The target was an AcrR family transcriptional regulator from Acidobacteriota. Its binding site was largely helical, with a hydrophobic patch formed by L63, L121 and V124, acidic residues including E60, E67, E74, D77 and E128, and the arginines R9, R82 and R138.

Hmm, that opening names residues before the sequences appear, so please disregard it. The document begins here.

The target was an AcrR family transcriptional regulator from Acidobacteriota. Its binding site was largely helical, combining a hydrophobic patch with many acidic side chains and a few basic ones.

Target sequence: MQKNKTDKRSRLIQTAAKLAYRQGFRKTTLADIAEEAQVPLGNVYYYFKTKDELAAAIVEHHLKQLETSRQSWEEMDSPKERLYACVQMTAENARALARGGCSVGTLCTELRKEGGALAKLAAVLFTEHLAWIEAQFRAMGGNDDVRGLAIHLLSALQGIAVLSNSFEEPALVALETGRLKDWIRAM

Starting nanobody sequence: QWQLVESGGGLVQAGGSLRLSCTASGFTIDDGRVGWYRQTAGNEREWVAFILLGGVTMYADSVKGRFTISRDNAKNTVYLQMNSLKPEDTAVYYCAAKDYFRARQPDYWGQGTPVTVSS

Backbone model:
Amino acid sequence: MQKNKTDKRSRLIQTAAKLAYRQGFRKTTLADIAEEAQVPLGNVYYYFKTKDELAAAIVEHHLKQLETSRQSWEEMDSPKERLYACVQMTAENARALARGGCSVGTLCTELRKEGGALAKLAAVLFTEHLAWIEAQFRAMGGNDDVRGLAIHLLSALQGIAVLSNSFEEPALVALETGRLKDWIRAM
Amino acid sequence: QWQLVESGGGLVQAGGSLRLSCTASGFTIDDGRVGWYRQTAGNEREWVAFILLGGVTMYADSVKGRFTISRDNAKNTVYLQMNSLKPEDTAVYYCAAKDYFRARQPDYWGQGTPVTVSS
């Protein structure tokens, strides 16, 4: 079965995102992507002329994944339930987080070291997710500092990912996400 | 009630330029993501360019360097300046927005404006 040009590009982006997560974006070469995707190196170069183009495509990939997750959670009527689902996504990924950390968080930290336009682009992953969390707290009412609440929640989720990865301790994820759910419930 | 209204599409020769406009009412384009998708016959809509929250712009690889997205917050309007047009840019162009101040964040879509680039 032959894939069209769009399918091949999407598969390369997914491969690149996986490799960037596994070994770091800086260490990921076009040759690594070609080998993992089982395509000639020239095919990778055909789609991505620069590493900046590849980084932007990886960021777009993560934006789409986060948006899909948020759309799924928005099927729930309650903003509290939507926030539970956001926390639950972290809980359900405990083993992956302990092994490799947060794919979004690690990418943002790495691209921040590159600076410039890539750092600003990667930060959009957090900016857009924070805005969504903030809107849920706003819909709940009863607190004037919805941005502070959103920062607290996202900071906690990122800290859980960092510590669970650093200690290789998936049980830490279950414990700390449970505390976050209790905190949301008490609101 | 939200509304997005596109204008500026039409027929142009390859190498030419067009400027698309999209005016929003019922919400503020600075409160979220705003930008452009396009659709050729028989294909899914593909993103073209966005202004993201905080003013960051993104471009699809196929248009980078040729298209420029901008906005005028006072007019609640977003623009797509399309230069060096190619026949491959022929599509219906849709303005799209997402308002991040809402707990549910559906995409808002315009009706589309056709662009035809002749060789």
């Amino acid at each position: 079965m032959q894939k069209n040009k769009t399918d091949k590009r999407s598969r390369l982006i997914q491969t690149a995102a996986k490799l960037a997560y596994r070994q770091g974006f800086r260490k990921t070469t076009l040759a690594d992507i070609a080998e993992e995707a089982q395509v000639p190196l020239g095919n990778v170069y055909y789609y991505f002329k620069t590493k900046d183009e590849l980084a932007a495509a990886i960021v777009e990939h993560h934006l789409k994944q986060l948006e899909t997750s948020r759309q799924s959670w928005e099927e729930m009527d309650s903003p509290k339930e939507r926030l539970y689902a956001c926390v639950q996504m972290t809980a359900e990924n405990a083993r992956a987080l302990a092994r490799g950390g947060c794919s979004v968080g690690t990418l943002c930290t790495e691209l921040r070291k590159e600076g410039g336009a890539l750092a600003k682009l990667a930060a959009v992953l957090f900016t857009e997710h924070l805005a969504w969390i903030e809107a849920q707290f706003r819909a709940m009412g009863g607190n004037d500092d919805v941005r502070g609440l959103a920062i607290h929640l996202l900071s906690a989720l990122q800290g859980i990912a960092v510590l669970s990865n650093s200690f290789e301790e998936p049980a830490l994820v279950a414990l700390e996400t449970g505390r976050l759910k209790d905190w949301i419930r008490a609101m | 009630q939200w509304q997005l209204v596109e204008s500026g599409g039409g027929l142009v020769q390859a190498g030419g330029s067009l400027r698309l406009s999209c005016t929003a009412s019922g919400f503020t384009i600075d409160d979220g993501r705003v930008g452009w998708y396009r659709q050729t016959a028989g294909n899914e809509r593909e993103w073209v360019a966005f202004i993201l929250l905080g003013g960051v712009t993104m471009y699809a690889d196929s248009v980078k360097g040729r298209f420029t997205i901008s906005r005028d917050n006072a007019k609640n309007t977003v623009y797509l300046q399309m230069n060096s047009l190619k026949p491959e840019d022929t599509a219906v162009y849709y303005c799209a927005a997402k308002d991040y101040f809402r707990a549910r964040q559906p995409d808002y879509w315009g009706q589309g404006t056709p662009v035809t680039v002749s060789s």

All structures and effects on binding described here were computed rather than measured. Residues are numbered sequentially along each chain, not by an antibody scheme. Every substitution was made in the binder, and the starting nanobody was the first working design.

## Round 1: L52Y and R104G

L52Y with R104G likely made the nanobody a far looser binder than the working design, as modelled. In CDR2, L52 had rested against target V124. In CDR3, R104 had formed a salt bridge with target D77 and hydrogen bonds to the backbone of E74 and M76. Glycine has no side chain to do either job, but the variant could not be placed reliably, so neither substitution could be singled out. Both were discarded.

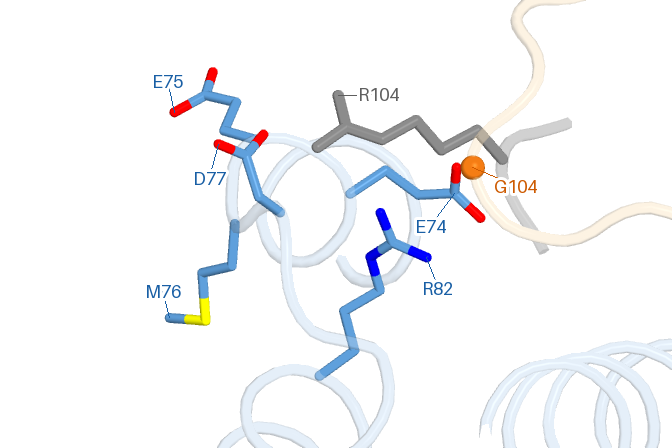
R104G beside target E74, M76, D77 and R82, with the old side chain gray, the new one orange and target residues blue. Here and below, any dashes link polar atoms that lie close in one sampled model; the description keeps to bonds found in a majority of the models.

## Round 2: R102K and Q105N

The R102K and Q105N variant improved predicted binding and became the working design. Either residue at CDR3 position 102 only grazed target A135. Q105 had packed against target W132 and made a backbone hydrogen bond to E74, whereas N105 merely brushed E74. Elsewhere, binder R33 gained a salt bridge to target E128, and binder L53 and V56 gained packing on E128 and K120, respectively, while R104 lost its bond to target M76. The benefit may therefore have been indirect.

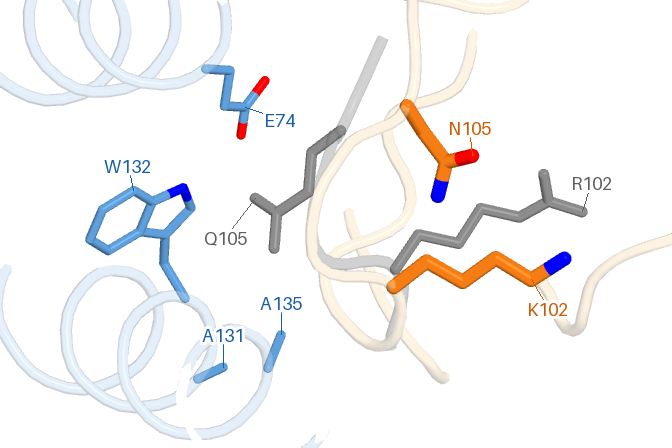
Q105N and R102K near target E74, W132 and A135.

## Round 3: A103Q and R104Q

Per the model, A103Q with R104Q probably lowered affinity sharply, so the working design stood. A103 had packed against target A135 and Q136, with a backbone hydrogen bond to the latter. No dependable pose emerged, but glutamine may have crowded position 103, and at 104 it lacked the charge to pair with target D77.

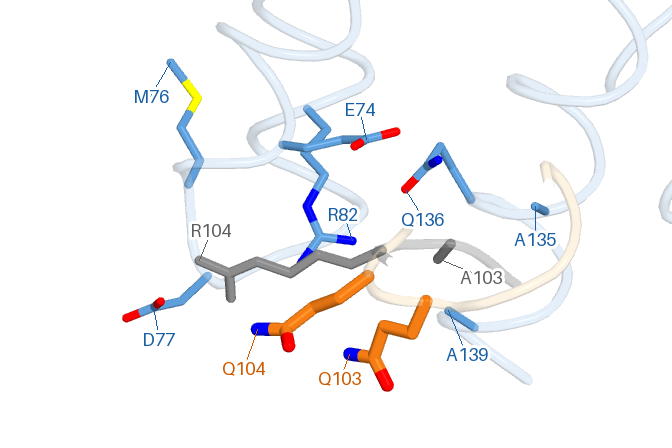
A103Q and R104Q laid onto the earlier pose, near target D77, R82, A135 and Q136.

## Round 4: L53V and A103S

The predicted outcome of L53V with A103S was a large loss of target engagement, and the pair was dropped. L53 in CDR2 had lain against target T127 and E128, which the shorter valine might reach less well. Serine added a hydroxyl beside target A135 and Q136. With the complex uncertain, the two effects could not be separated.

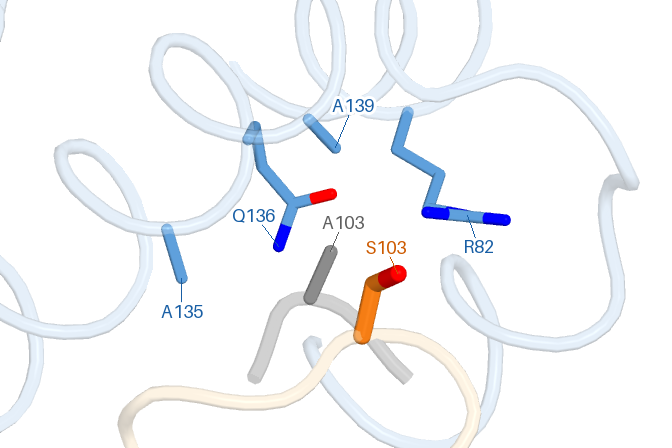
A103S laid onto the earlier pose, near target R82, A135 and Q136.

## Round 5: A103L and R104N

A103L with R104N was predicted to give a much looser binder than the working design and was rejected. Leucine added bulk where alanine had met the target helix at A135, and the short, neutral asparagine could not reproduce the salt bridge to target D77. Either might explain why no convincing pose was found.

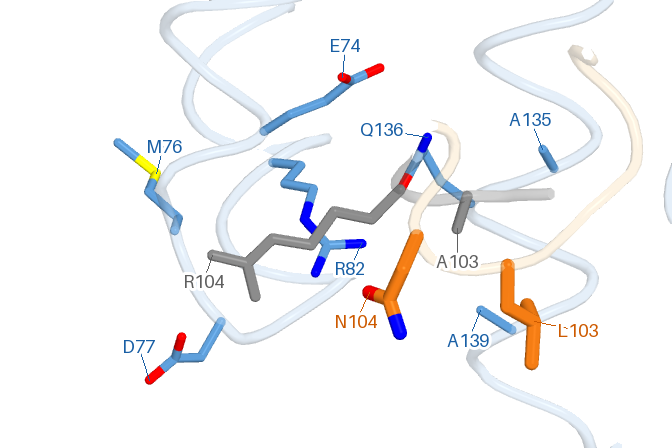
R104N and A103L overlaid on the earlier pose, beside target D77, R82 and Q136.

## Round 6: V56L and A103S

The V56L and A103S variant greatly reduced computed binding, leaving the working design unchanged. V56 in CDR2 had nestled against target K120, L121 and V124. Leucine is also hydrophobic, but longer and differently branched, so it may have fitted poorly. The unreliable pose and the accompanying serine kept that reading tentative.

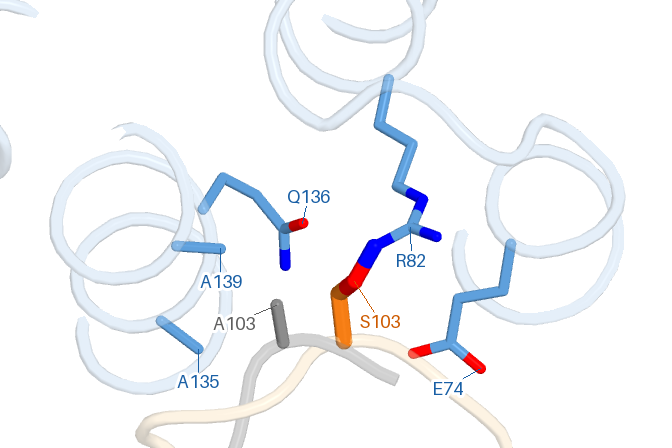
A103S near target R82, A135 and Q136.

## Round 7: L53Y and V56L

According to the model, L53Y with V56L probably cut affinity severely, and neither was kept. Both enlarged CDR2 side chains that had already touched the target helix running from K120 to E128. Crowding was a plausible cause, although there was no trustworthy structure to show it.

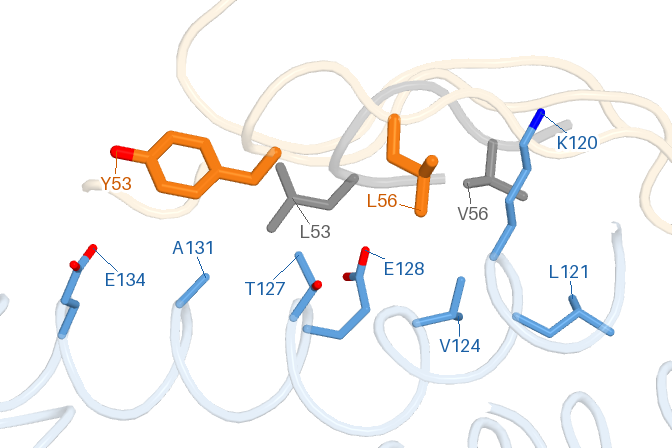
L53Y and V56L along target K120, L121, V124, T127 and E128.

## Round 8: R33N and A103L

For R33N with A103L, the computed result was a large loss relative to the working design, which was retained. R33 in CDR1 had formed salt bridges with target E67 and E128, despite lying near R70. Asparagine removed the charge suited to those carboxylates, while leucine again put bulk beside target A135. The binding geometry was unresolved, and so was each substitution's share.

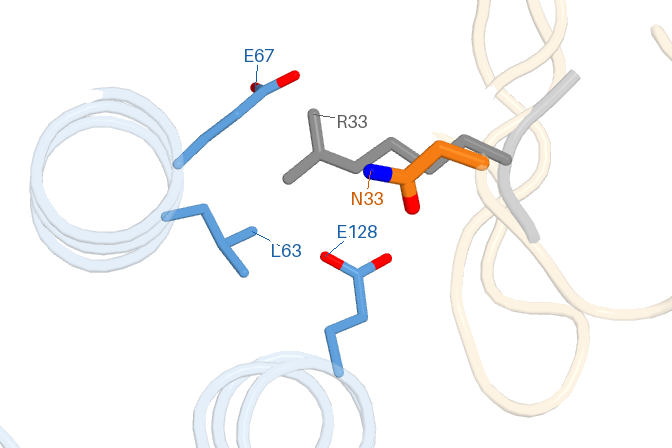
R33N laid onto the earlier pose, near target L63, E67 and E128.

## Round 9: A103L and R104Y

A103L with R104Y likely made a far looser binder in the model and was set aside. Tyrosine is large and can donate a hydrogen bond, but it offered target D77 no positive charge. No reliable pose remained, and crowding by L103 was an equally possible cause.

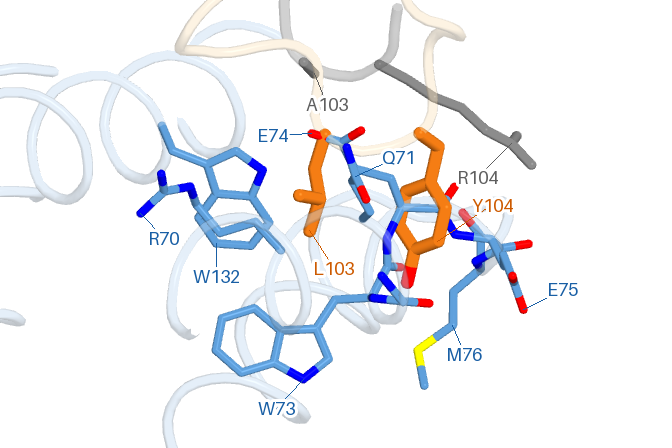
A103L and R104Y overlaid on the earlier pose, near target Q71, E74, M76 and W132.

## Round 10: L52F and F101R

The L52F and F101R variant improved modelled binding and became the working design. Where L52 had packed only on target V124, F52 also reached L63 and E128. F101 had made packing and a backbone hydrogen bond with target R138, whereas R101 simply brought a like charge near it. Target E128 also lost its salt bridge to binder R33 and its packing with L53. The broader coverage by the F52 ring seemed the likelier benefit, although it was not tested alone.

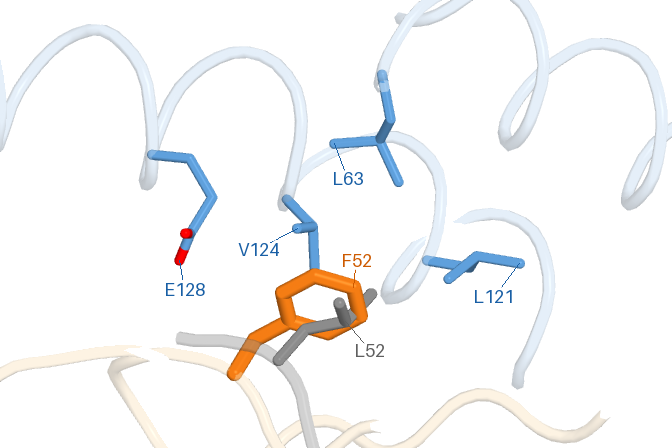
L52F beside target L63, L121, V124 and E128.

## Round 11: V56L and R101I

Per the model, V56L with R101I probably lowered affinity greatly, so neither was carried forward. Isoleucine removed the like charge near target R138, yet the variant had no well-defined pose. V56L had now fared badly with three different partners, suggesting that leucine did not suit the surface at target L121 and V124.

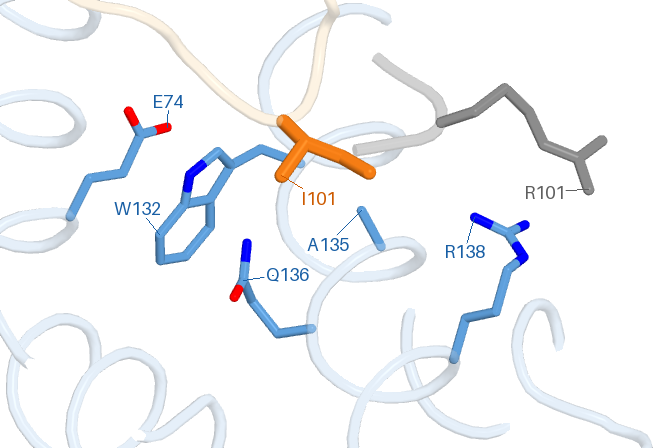
R101I laid onto the earlier pose, near target A135, Q136 and R138.

## Round 12: F52M and K98V

The expected outcome of F52M with K98V was a large loss of engagement, and the working design stood. M52 kept contact with target V124 but gave up L63 and E128, suggesting that a flexible chain covered this patch less well than a flat ring. K98 in CDR3 had only skimmed target Q71, and V98 scarcely met E67, though removing a positive charge near that acid may also have mattered.

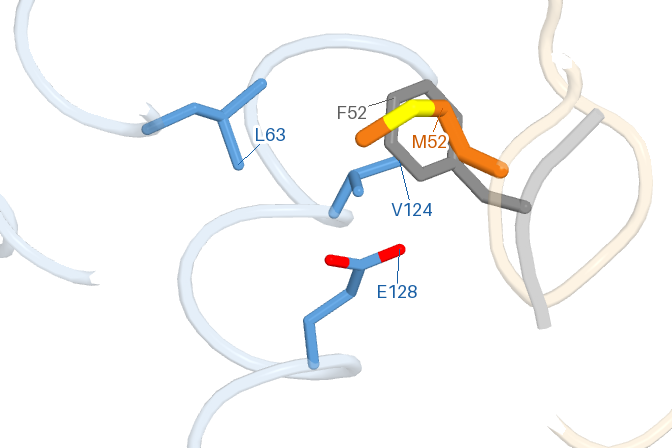
F52M beside target L63, V124 and E128.

## Round 13: F52K and V56M

F52K with V56M was expected to make a much looser binder and was discarded. Lysine put a charge where phenylalanine had covered target L63 and V124, and methionine lengthened the side chain facing L121. Burying a charge is generally costly, but no credible complex was available to confirm that explanation.

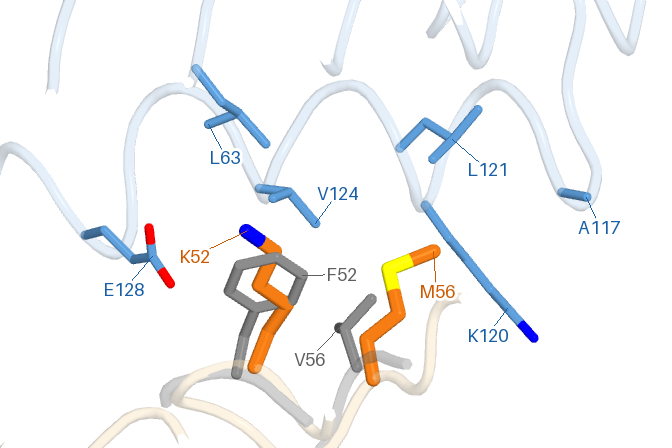
F52K and V56M near target L63, K120, L121 and V124.

## Round 14: Y100F and N105D

The Y100F and N105D variant reduced predicted binding relative to the working design and was not kept. In CDR3, F100 preserved the packing on target E128 and A131 but lost tyrosine's hydrogen bond to E128. D105, like N105, hardly touched target E74, but added negative charge to an acidic neighbourhood. Either change could have outweighed the packing and salt bridge that binder R33 gained with E128.

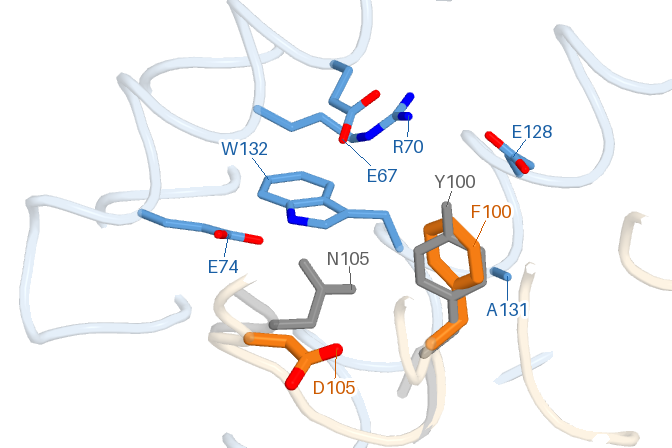
Y100F and N105D near target E74, E128, A131 and W132.

## Round 15: A103S and N105Q

By the model's estimate, A103S with N105Q probably boosted affinity, and the pair entered the working design. S103 kept the backbone hydrogen bond to target Q136 and added backbone and side-chain bonds to R82. The restored Q105 regained its backbone bond to target E74 and its packing on W132. Both plausibly helped. Serine was evidently acceptable in this setting, which cast more suspicion on its partners in rounds 4 and 6.

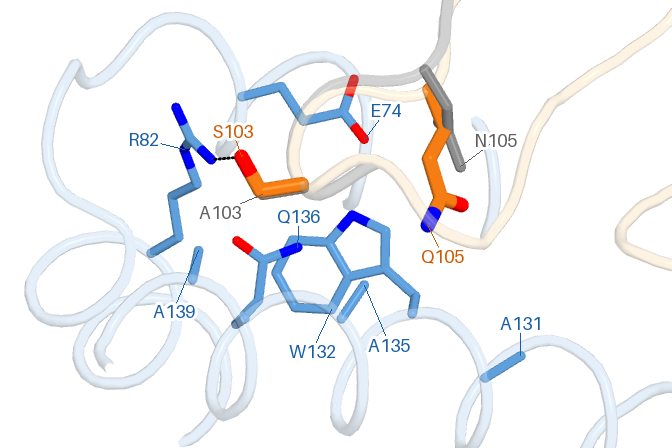
A103S and N105Q near target E74, R82, W132 and Q136.

## Round 16: V56I and R104G

The modelled result of V56I with R104G was a large loss of engagement, and both were rejected. Glycine removed a side chain that had paired with target D77, bonded to the backbone of E74 and M76, and packed on E74 and R82. Isoleucine added bulk facing target L121 and V124. The pose was too uncertain to apportion the loss.

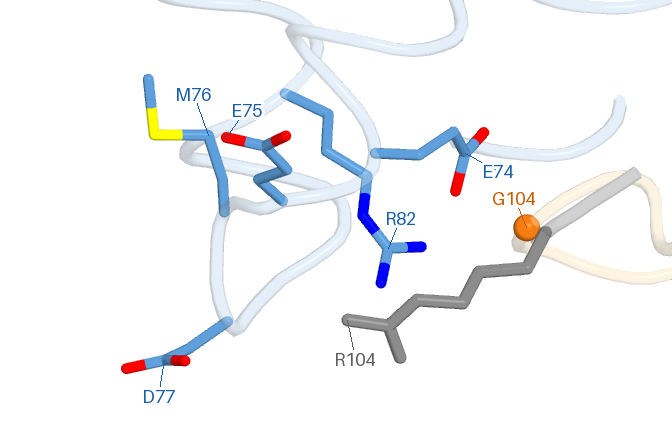
R104G beside target E74, M76, D77 and R82.

## Round 17: R101K and R104S

R101K with R104S was predicted to make a looser binder, so the working design remained. K101 still placed a positive charge near target R138. S104 barely reached target E74 and R82, forfeiting arginine's salt bridge and hydrogen bonds, and binder S103 lost its side-chain bond to R82. These contacts pointed to position 104 as the likelier cause.

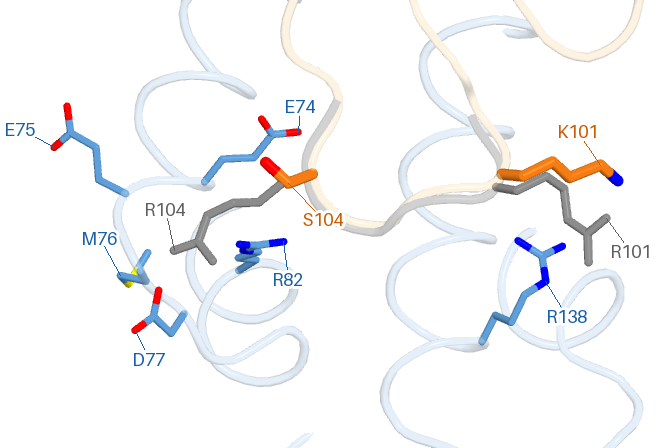
R104S and R101K near target E74, D77, R82 and R138.

## Round 18: V56I and Q105N

The V56I and Q105N variant reduced computed binding and was not adopted. I56 retained packing on target L121 and V124 and added K120, while N105 kept the backbone bond to target E74 but lost W132. Because Q105N had been part of a gain in round 2, that lost packing was not a sufficient explanation, and isoleucine may have fitted less well despite its added contact.

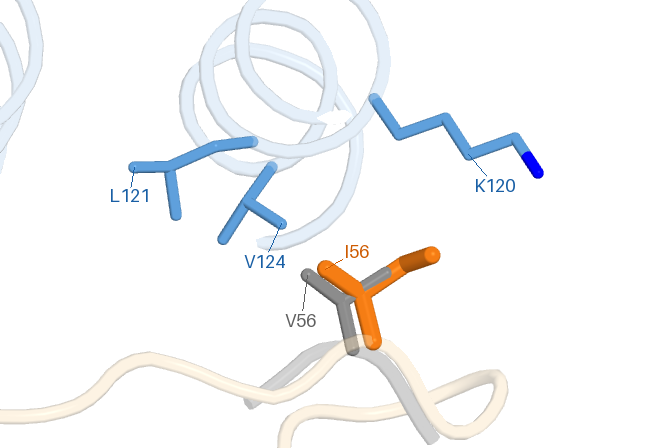
V56I beside target K120, L121 and V124.

## The resulting design

The best design came from round 15. It differed from the start by L52F, F101R, R102K and A103S, ranked far above it in predicted binding, and had a confidently modelled interface.

Final sequence: QWQLVESGGGLVQAGGSLRLSCTASGFTIDDGRVGWYRQTAGNEREWVAFIFLGGVTMYADSVKGRFTISRDNAKNTVYLQMNSLKPEDTAVYYCAAKDYRKSRQPDYWGQGTPVTVSS

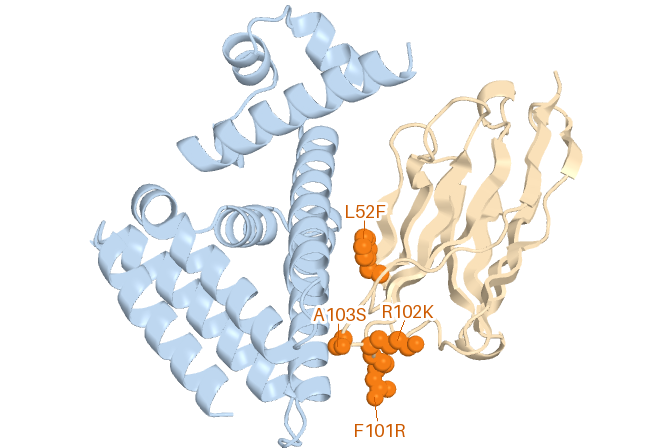
The whole final complex, with the target pale blue, the binder pale orange and side chains that differ from the start as orange spheres.

At the hydrophobic patch of target L63, L121 and V124, the predictions favored closely fitting nonpolar CDR2 residues: phenylalanine at 52 and a compact valine at 56, alongside the unvaried M58. In CDR3, they favored tyrosine at 100 to bond with target E128, a small residue at 103, and arginine at 104 to reach target D77 and the nearby backbone. The preferred combination paired S103, bonding to target R82, with Q105, packing on W132. Binder R33 and K98 supplied positive charge to target E67, while framework W47 and D61, never varied, engaged target E60 and R9.

The predictions disfavored variants that replaced binder R104, enlarged V56, altered L53, put leucine or glutamine at 103, or put tyrosine, methionine or lysine at 52. Variants lacking the Y100 hydroxyl or the charge of R33 or K98 also fell behind. Since every substitution was tried with a partner, these preferences are best supported where they recurred, especially at positions 56 and 104.